Designing an antibody against a DUF3866 family protein

The binder covers a patch of a DUF3866 family protein from Promicromonosporaceae, where strands bearing hydrophobic and basic side chains meet short helical stretches and a glycine-rich loop. All structures and outcomes here are computational predictions, not assay results.

Target: MITWRTATVVSHAKAWTGAQELNVKLHTPLPGRPDDPHATVRALAYTQLVGTPHPGDHVLLNVSALARGLGTGGYALVVGLGQDSVAGP

Starting antibody Fv: VH: QVQLVQSGAEVRKPGASVKVSCKASGDTFNEGAISWVRQAPGQGLEWMGGIFPLPNKPNYAQAFQGRVTITANESTSTAYMELSSLRSEDTAIYYCARGLEMSYLIIYWGAGTLVTVSS VL: DIQMTQSPSTLSASIGDRVTITCRASEGDDDEFAWYQQKPGKAPKLLIYKASTLQSGAPSRFSGSGSGTDFTLTISSLQPDDFATYYCQQEDAIHATFGGGTKLEIK

Backbone model:
């Protein structure tokens, strides 16, 4: 089951050719972290797939791995930018 | 219980290629990375590369860029590592390794596949 | 790629000793640092992740510390089962790198 979240990009972190690490602020808490409703988590953007999000941008994330609550670390995956979040449902 | 079952031992001549498989079970295949780590006789661990099955994008260590190809097939829950232009120095045990989150932290290891490269 | 310097390469110690193994990363983020134990003929297993978090099932005598680029694995009182080779690992979103290993031998 895929768990989706929207978030706002806070800052860029490390970058590599074709990939950008982001710090993002979730709009809705992860299922395993209900007590941190505006947590900042790490996200990864493969820039050839989704472009490079900038601070202040809204992003759509796949948070399925983080949502399992295993606590071993890792990234949310950026799957879309702000225009995609307006398309809804 | 997560299990990783690797294909059997291989013998190859220099210049050939080898492809090792790793079937994962007991977990959601798309939600953890699969890494390939090798260990030559008497040597340490060497990360070769890994793949996040979603979005099915591999990443490779610099030393193996251009010689290694890592792929994943969600429908069979199987990852593959292919190493080309083999040399005698490529003789090693090749482990598949798996985490449960989108990171290259390794929680589960396969039993390893011995690849021997000799003339 | 990140470079890892692990020391010592070999360590001799007696049962009951406190032992310390160190790793230095060429660049780093302490959230992505782990320690693995490997016994002869076996695959490695995870001991410590996120620099200091003990993996479920690992003995409490193991602890990890450090941040930035300098990290330490400590065994507070060495037991017979602890004679093995230890590897550190640093990882980021694109790559992982293991240290060269420390073989811990009985004195």
């Amino acid at each position: 089951m895929i768990t989706w979240r929207t978030a706002t990009v806070v800052s860029h972190a490390k970058a590599w050719t074709g990939a950008q690490e982001l710090n993002v602020k979730l709009h809705t808490p992860l299922p395993g972290r209900p007590d941190d409703p505006h947590a900042t988590v790490r996200a990864l953007a493969y820039t050839q797939l989704v472009g490079t999000p900038h601070p202040g941008d809204h992003v759509l994330l796949n948070v399925s791995a983080l949502a399992r609550g295993l606590g071993t670390g890792g990234y949310a995956l950026v799957v879309g930018l702000g225009q995609d979040s307006v398309a809804g449902p | 219980q997560v299990q990783l079952v690797q294909s059997g031992a291989e013998v190859r001549k220099p210049g050939a290629s080898v492809k090792v498989s790793c079937k994962a079970s007991g977990d959601t295949f798309n939600e953890g990375a699969i890494s390939w780590v090798r260990q030559a006789p008497g040597q340490g661990l060497e990360w070769m590369g890994g793949i996040f099955p979603l979005p099915n994008k591999p990443n490779y260590a610099q030393a193996f860029q251009g010689r290694v190809t890592i792929t994943a097939n969600e429908s069979t829950s199987t990852a593959y590592m292919e190493l080309s232009s083999l040399r005698s120095e490529d003789t090693a045990i090749y482990y598949c390794a798996r985490g449960l989150e989108m990171s290259y932290l390794i929680i589960y290891w396969g039993a390893g596949t011995l690849v021997t490269v000799s003339s | 790629d990140i470079q890892m310097t692990q020391s010592p390469s070999t360590l001799s110690a007696s049962i009951g000793d406190r032992v310390t193994i160190t790793c230095r990363a060429s660049e780093g983020d302490d959230d992505e640092f782990a320690w693995y134990q490997q016994k002869p003929g076996k695959a490695p297993k995870l001991l410590i992740y996120k620099a200091s978090t003990l993996q479920s099932g690992a003995p409490s005598r193991f602890s990890g510390s450090g941040s930035g680029t300098d990290f330490t694995l400590t065994i507070s009182s060495l037991q017979p089962d602890d004679f093995a080779t230890y590897y550190c690992q640093q990882e980021d979103a694109i790559h992982a790198t293991f240290g060269g290993g420390t073989k811990l031998e009985i004195k």

Numbering is sequential along each chain. Antibody residues are marked heavy or light, and unmarked residues belong to the target. Each variant is built on and compared with the reference, the best design so far.

1. Which direction does predicted binding move with heavy K57R + L100Y? Result: Downward. Heavy K57 in CDR-H2 rests on Y46, while heavy L100 in CDR-H3 touches L70 and makes a backbone hydrogen bond to R68. The variant has no reliable pose, and either larger side chain could be responsible.

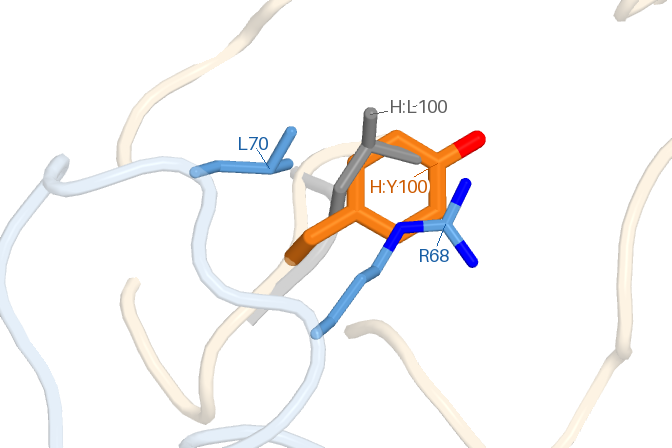
Heavy L100Y near R68 and L70, with the old side chain gray, the new one orange and target residues blue. Each close-up shows one of several predicted models, with close polar atoms joined by dashes; the description keeps to bonds found in a majority of the models.

2. Does heavy K57I + light D92W gain or lose predicted affinity? Result: It gains, and becomes the reference. Heavy I57 keeps Y46 and adds L49. In CDR-L3, light W92 packs against K14 and W16, replacing the aspartate's salt bridge and hydrogen bond to them. New packing also forms around L44. Greater hydrophobic coverage may explain the gain, though neither substitution is tested alone.

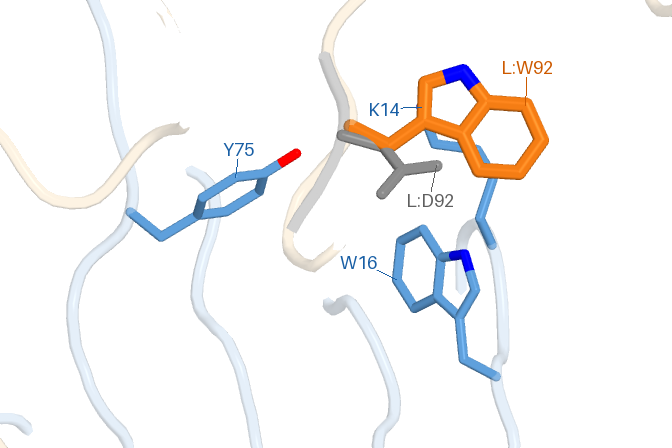
Light D92W with K14, W16 and Y75.

3. Does heavy L54W + E101Y undermine the reference's predicted binding? Result: Yes, severely. In the reference, heavy L54 only grazes N62 and L77, while heavy E101 hydrogen-bonds to T72 and the loop backbone. The variant cannot be placed with confidence; either aromatic ring may be too bulky.

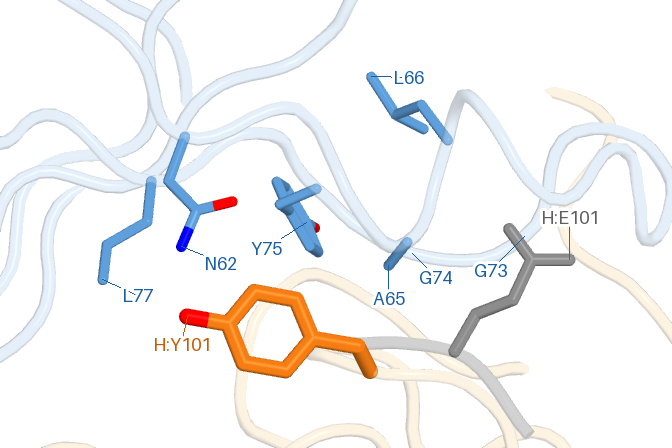
Heavy E101Y with N62, A65, L66, G73, G74, Y75 and L77.

4. For heavy I57N, what is the direction of any predicted change in binding? Result: Steeply downward. Isoleucine packs against Y46 and L49, whereas asparagine yields no dependable pose. This lone substitution suggests that the patch needs nonpolar carbon, which even the original lysine offers along its stem.

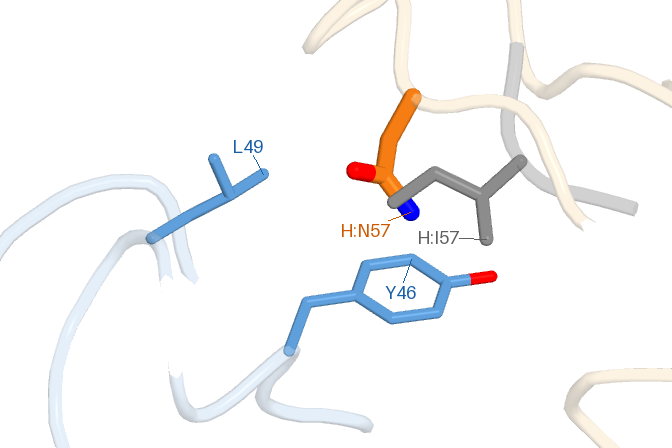
Heavy I57N with Y46 and L49.

5. Would I regret ordering heavy P55I + E101S + light Y49N? Result: Probably; predicted binding gets worse. Heavy I55 keeps the proline's contacts with Y46 and L77 but loses L49. Heavy S101 lacks the glutamate's loop hydrogen bonds, and framework light N49 merely brushes T72, where tyrosine packed. The shorter side chains likely loosen the hold on the loop.

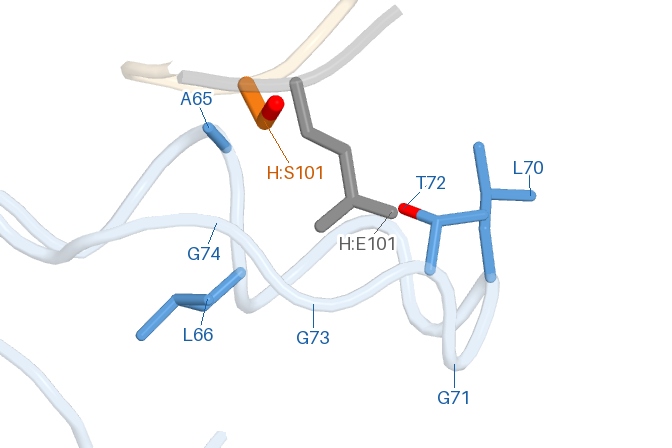
Heavy E101S with A65, L66 and loop residues L70 to G74.

6. Which way does modelled binding move with heavy I107D + light D29G? Result: Sharply downward, with no trustworthy pose. In the reference, heavy I107 in CDR-H3 packs against T72, and light D29 has no lasting target contact. A charge beside T72 could be costly, or glycine could make CDR-L1 too flexible.

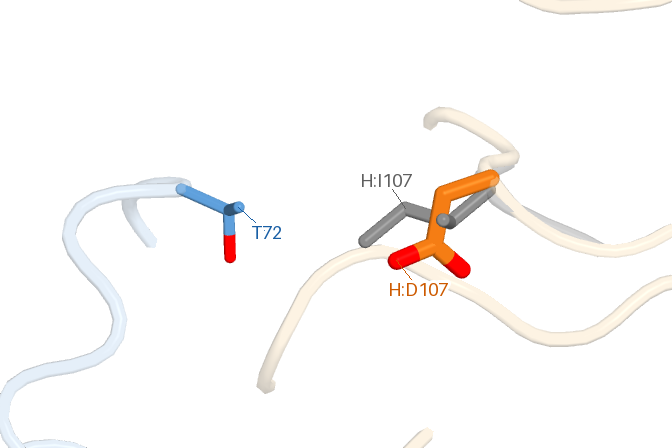
Heavy I107D near T72, with the variant laid onto the earlier design's pose.

7. Does heavy E101H gain or lose predicted affinity? Result: It loses. Glutamate lies along L70, T72 and G73, hydrogen-bonding to the loop; with histidine, the pose is uncertain. A flexible carboxylate probably suits the exposed backbone better than a ring does, consistent with the tyrosine and serine variants.

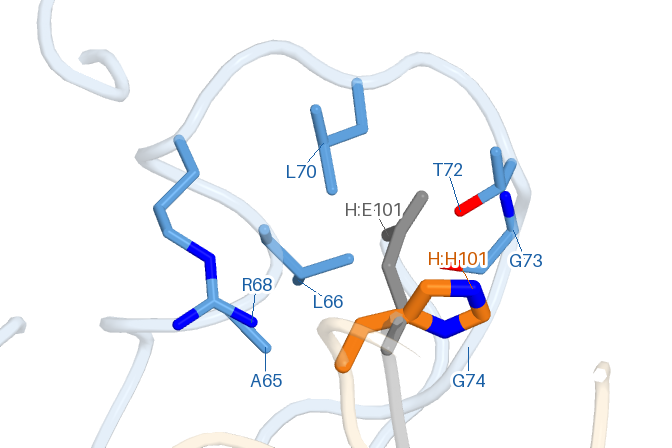
Heavy E101H with A65, L66, R68, L70, T72, G73 and G74.

8. Does heavy L105N undermine what the reference is predicted to do well? Result: Yes, it does. This CDR-H3 leucine packs against T72, and the asparagine variant has no convincing placement. The sizes are similar, so the cost probably comes from losing a nonpolar surface.

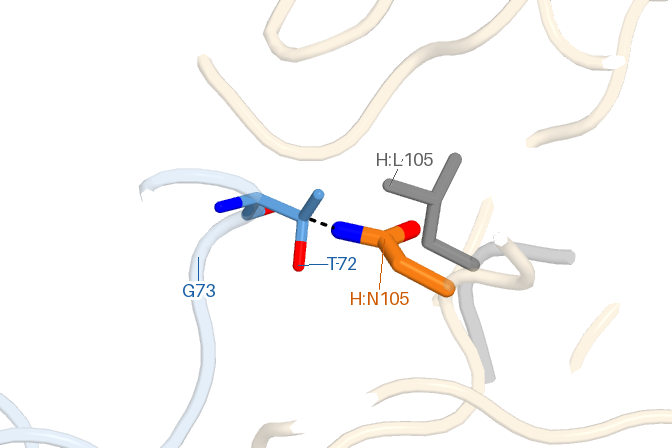
Heavy L105N with T72 and G73.

9. For heavy D27N + L105N + I107T, which way does computed binding change? Result: It deteriorates greatly, and no reliable pose emerges. The substitutions remove the charge that pairs heavy D27 in CDR-H1 with R68, and make heavy 105 and 107 polar beside T72. The fall exceeds that of heavy L105N alone, suggesting that at least one other substitution also hurts.

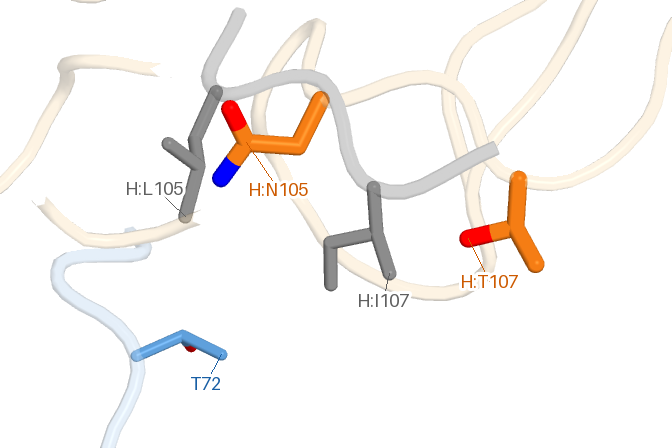
Heavy L105N + I107T beside T72.

10. Is heavy M102L + I107H an order I'd regret? Result: No, predicted binding improves, making this the reference. In CDR-H3, heavy L102 keeps methionine's backbone hydrogen bond with Y75 and its packing on Y75 and L77, but leaves L44. Heavy H107 still packs against T72 and adds a hydrogen bond to it. That bond may help, although the pair shares the credit. Heavy D27 loses its salt bridge.

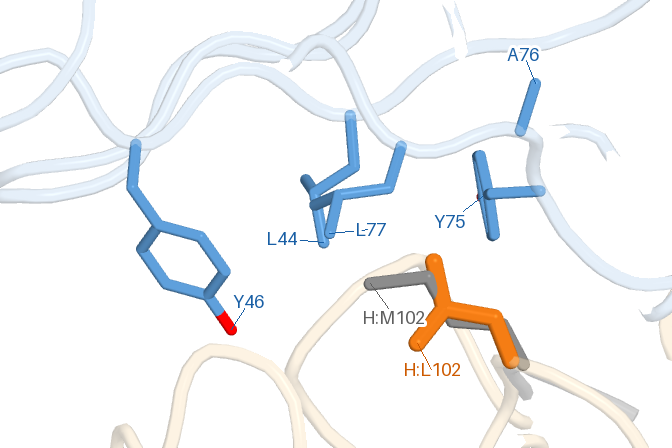
Heavy M102L with L44, Y46, Y75, A76 and L77.

11. Which direction does predicted binding take with heavy L100M + H107T? Result: Far downward. Heavy M100 preserves leucine's contacts with R68 and L70, but heavy T107 loses steady contact with the target, including histidine's bond to T72. Threonine's short reach is the likelier cause, though it is not isolated.

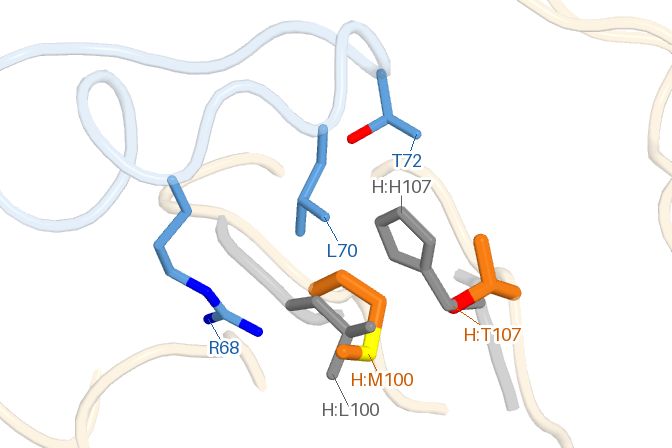
Heavy L100M + H107T with R68, L70 and T72.

12. Does heavy F52L + L102I + light K50N gain or lose modelled affinity? Result: It loses. Heavy L52 in CDR-H2 keeps Y46 but gives up L44, and heavy I102 keeps Y75 but gives up L77. Light N50 in CDR-L2 trades packing on T72 for a hydrogen bond to the G71 backbone, while heavy H107 loses its bond to T72. Thinner hydrophobic packing plausibly contributes.

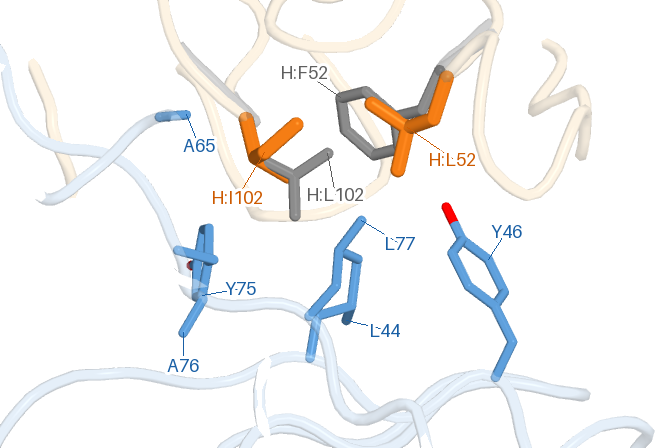
Heavy L102I + F52L with L44, Y46, A65, Y75, A76 and L77.

13. Does heavy E31D + light E32F + W92V undermine the reference's predicted binding? Result: No, it builds on it and becomes the reference. Heavy D31 in CDR-H1 loses the salt bridge to R68 but adds packing on A65. Light F32 in CDR-L1 lies against R42, G74 and Y75, while light D29 and D31 take over the glutamate's pairing with R42. Light V92 keeps K14 but leaves W16. Adding an aromatic surface while R42 stays paired may drive this joint gain.

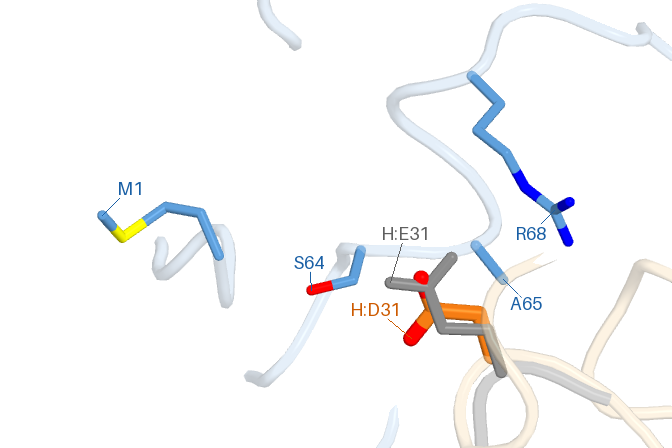
Heavy E31D with M1, S64, A65 and R68.

14. For heavy L100F + light E27Q + I94Y, which way does expected binding shift? Result: Strongly downward, without a credible pose. In the reference, heavy L100 touches L70, light E27 pairs with K14, and light I94 in CDR-L3 nestles among W16, L44 and Y75. Crowding by either ring, or the lost charge, could explain it.

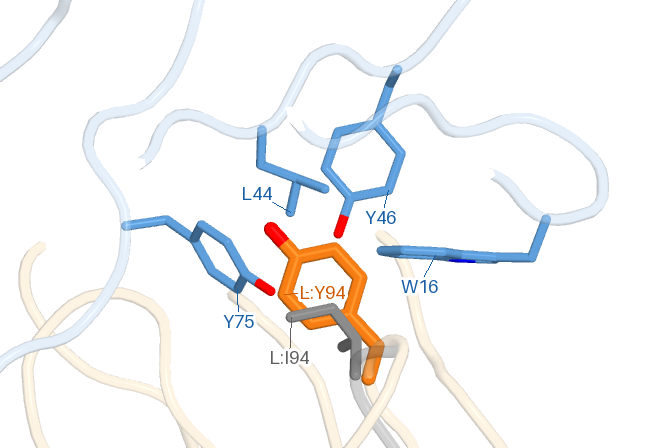
Light I94Y with W16, L44, Y46 and Y75, with the variant laid onto the earlier design's pose.

15. Would I regret ordering heavy P53L? Result: No, it improves predicted binding and becomes the reference. Neither side chain at this CDR-H2 position makes steady target contact. Elsewhere, heavy L102 regains L44, and heavy D31 swaps its helix packing and backbone hydrogen bond for a salt bridge to R68. The effect seems indirect, and the contacts do not clearly explain it.

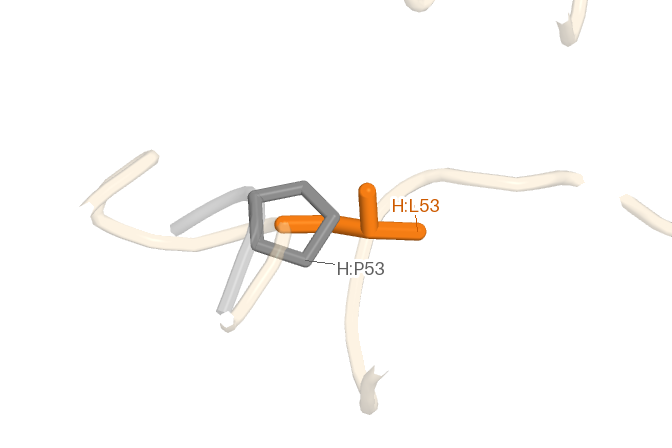
Heavy P53L, with no target residue close enough to be drawn.

The best design overall is variant 15, predicted to bind far better than the start, with a confidently modelled interface. It carries heavy E31D + P53L + K57I + M102L + I107H and light E32F + D92V.

Final design: VH: QVQLVQSGAEVRKPGASVKVSCKASGDTFNDGAISWVRQAPGQGLEWMGGIFLLPNIPNYAQAFQGRVTITANESTSTAYMELSSLRSEDTAIYYCARGLELSYLIHYWGAGTLVTVSS VL: DIQMTQSPSTLSASIGDRVTITCRASEGDDDFFAWYQQKPGKAPKLLIYKASTLQSGAPSRFSGSGSGTDFTLTISSLQPDDFATYYCQQEVAIHATFGGGTKLEIK

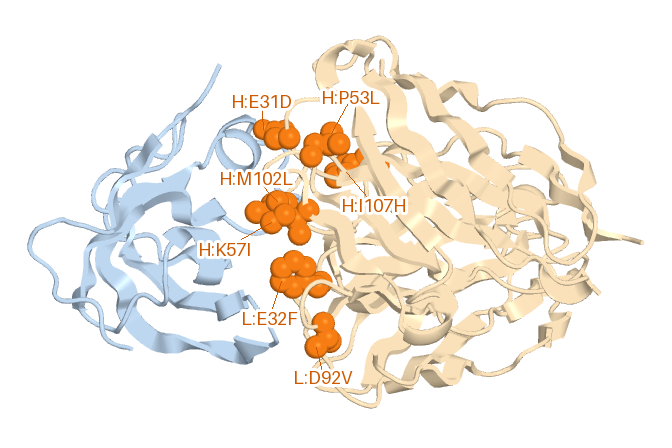
The final complex, target pale blue and binder pale orange, with side chains that differ from the start as orange spheres.

The predictions favor nonpolar coverage of W16, L44, Y46, L49, Y75 and L77, supplied by heavy F52, L54, P55, I57 and L102 and light F32, A93 and I94. At the loop, they favor glutamate at heavy 101, leucine at heavy 100 and 105, and a side chain that reaches T72 at heavy 107, such as histidine. Acidic residues meet the surrounding charges: heavy D31 with R68, light E27 with K14, and light D29 and D31 with R42.

The clearest substitutions to avoid, each tested alone, are asparagine at heavy 57 or 105 and histidine at heavy 101. Aromatic rings at heavy 100 and short polar side chains at heavy 107 also look unfavorable, though that evidence comes only from combined substitutions.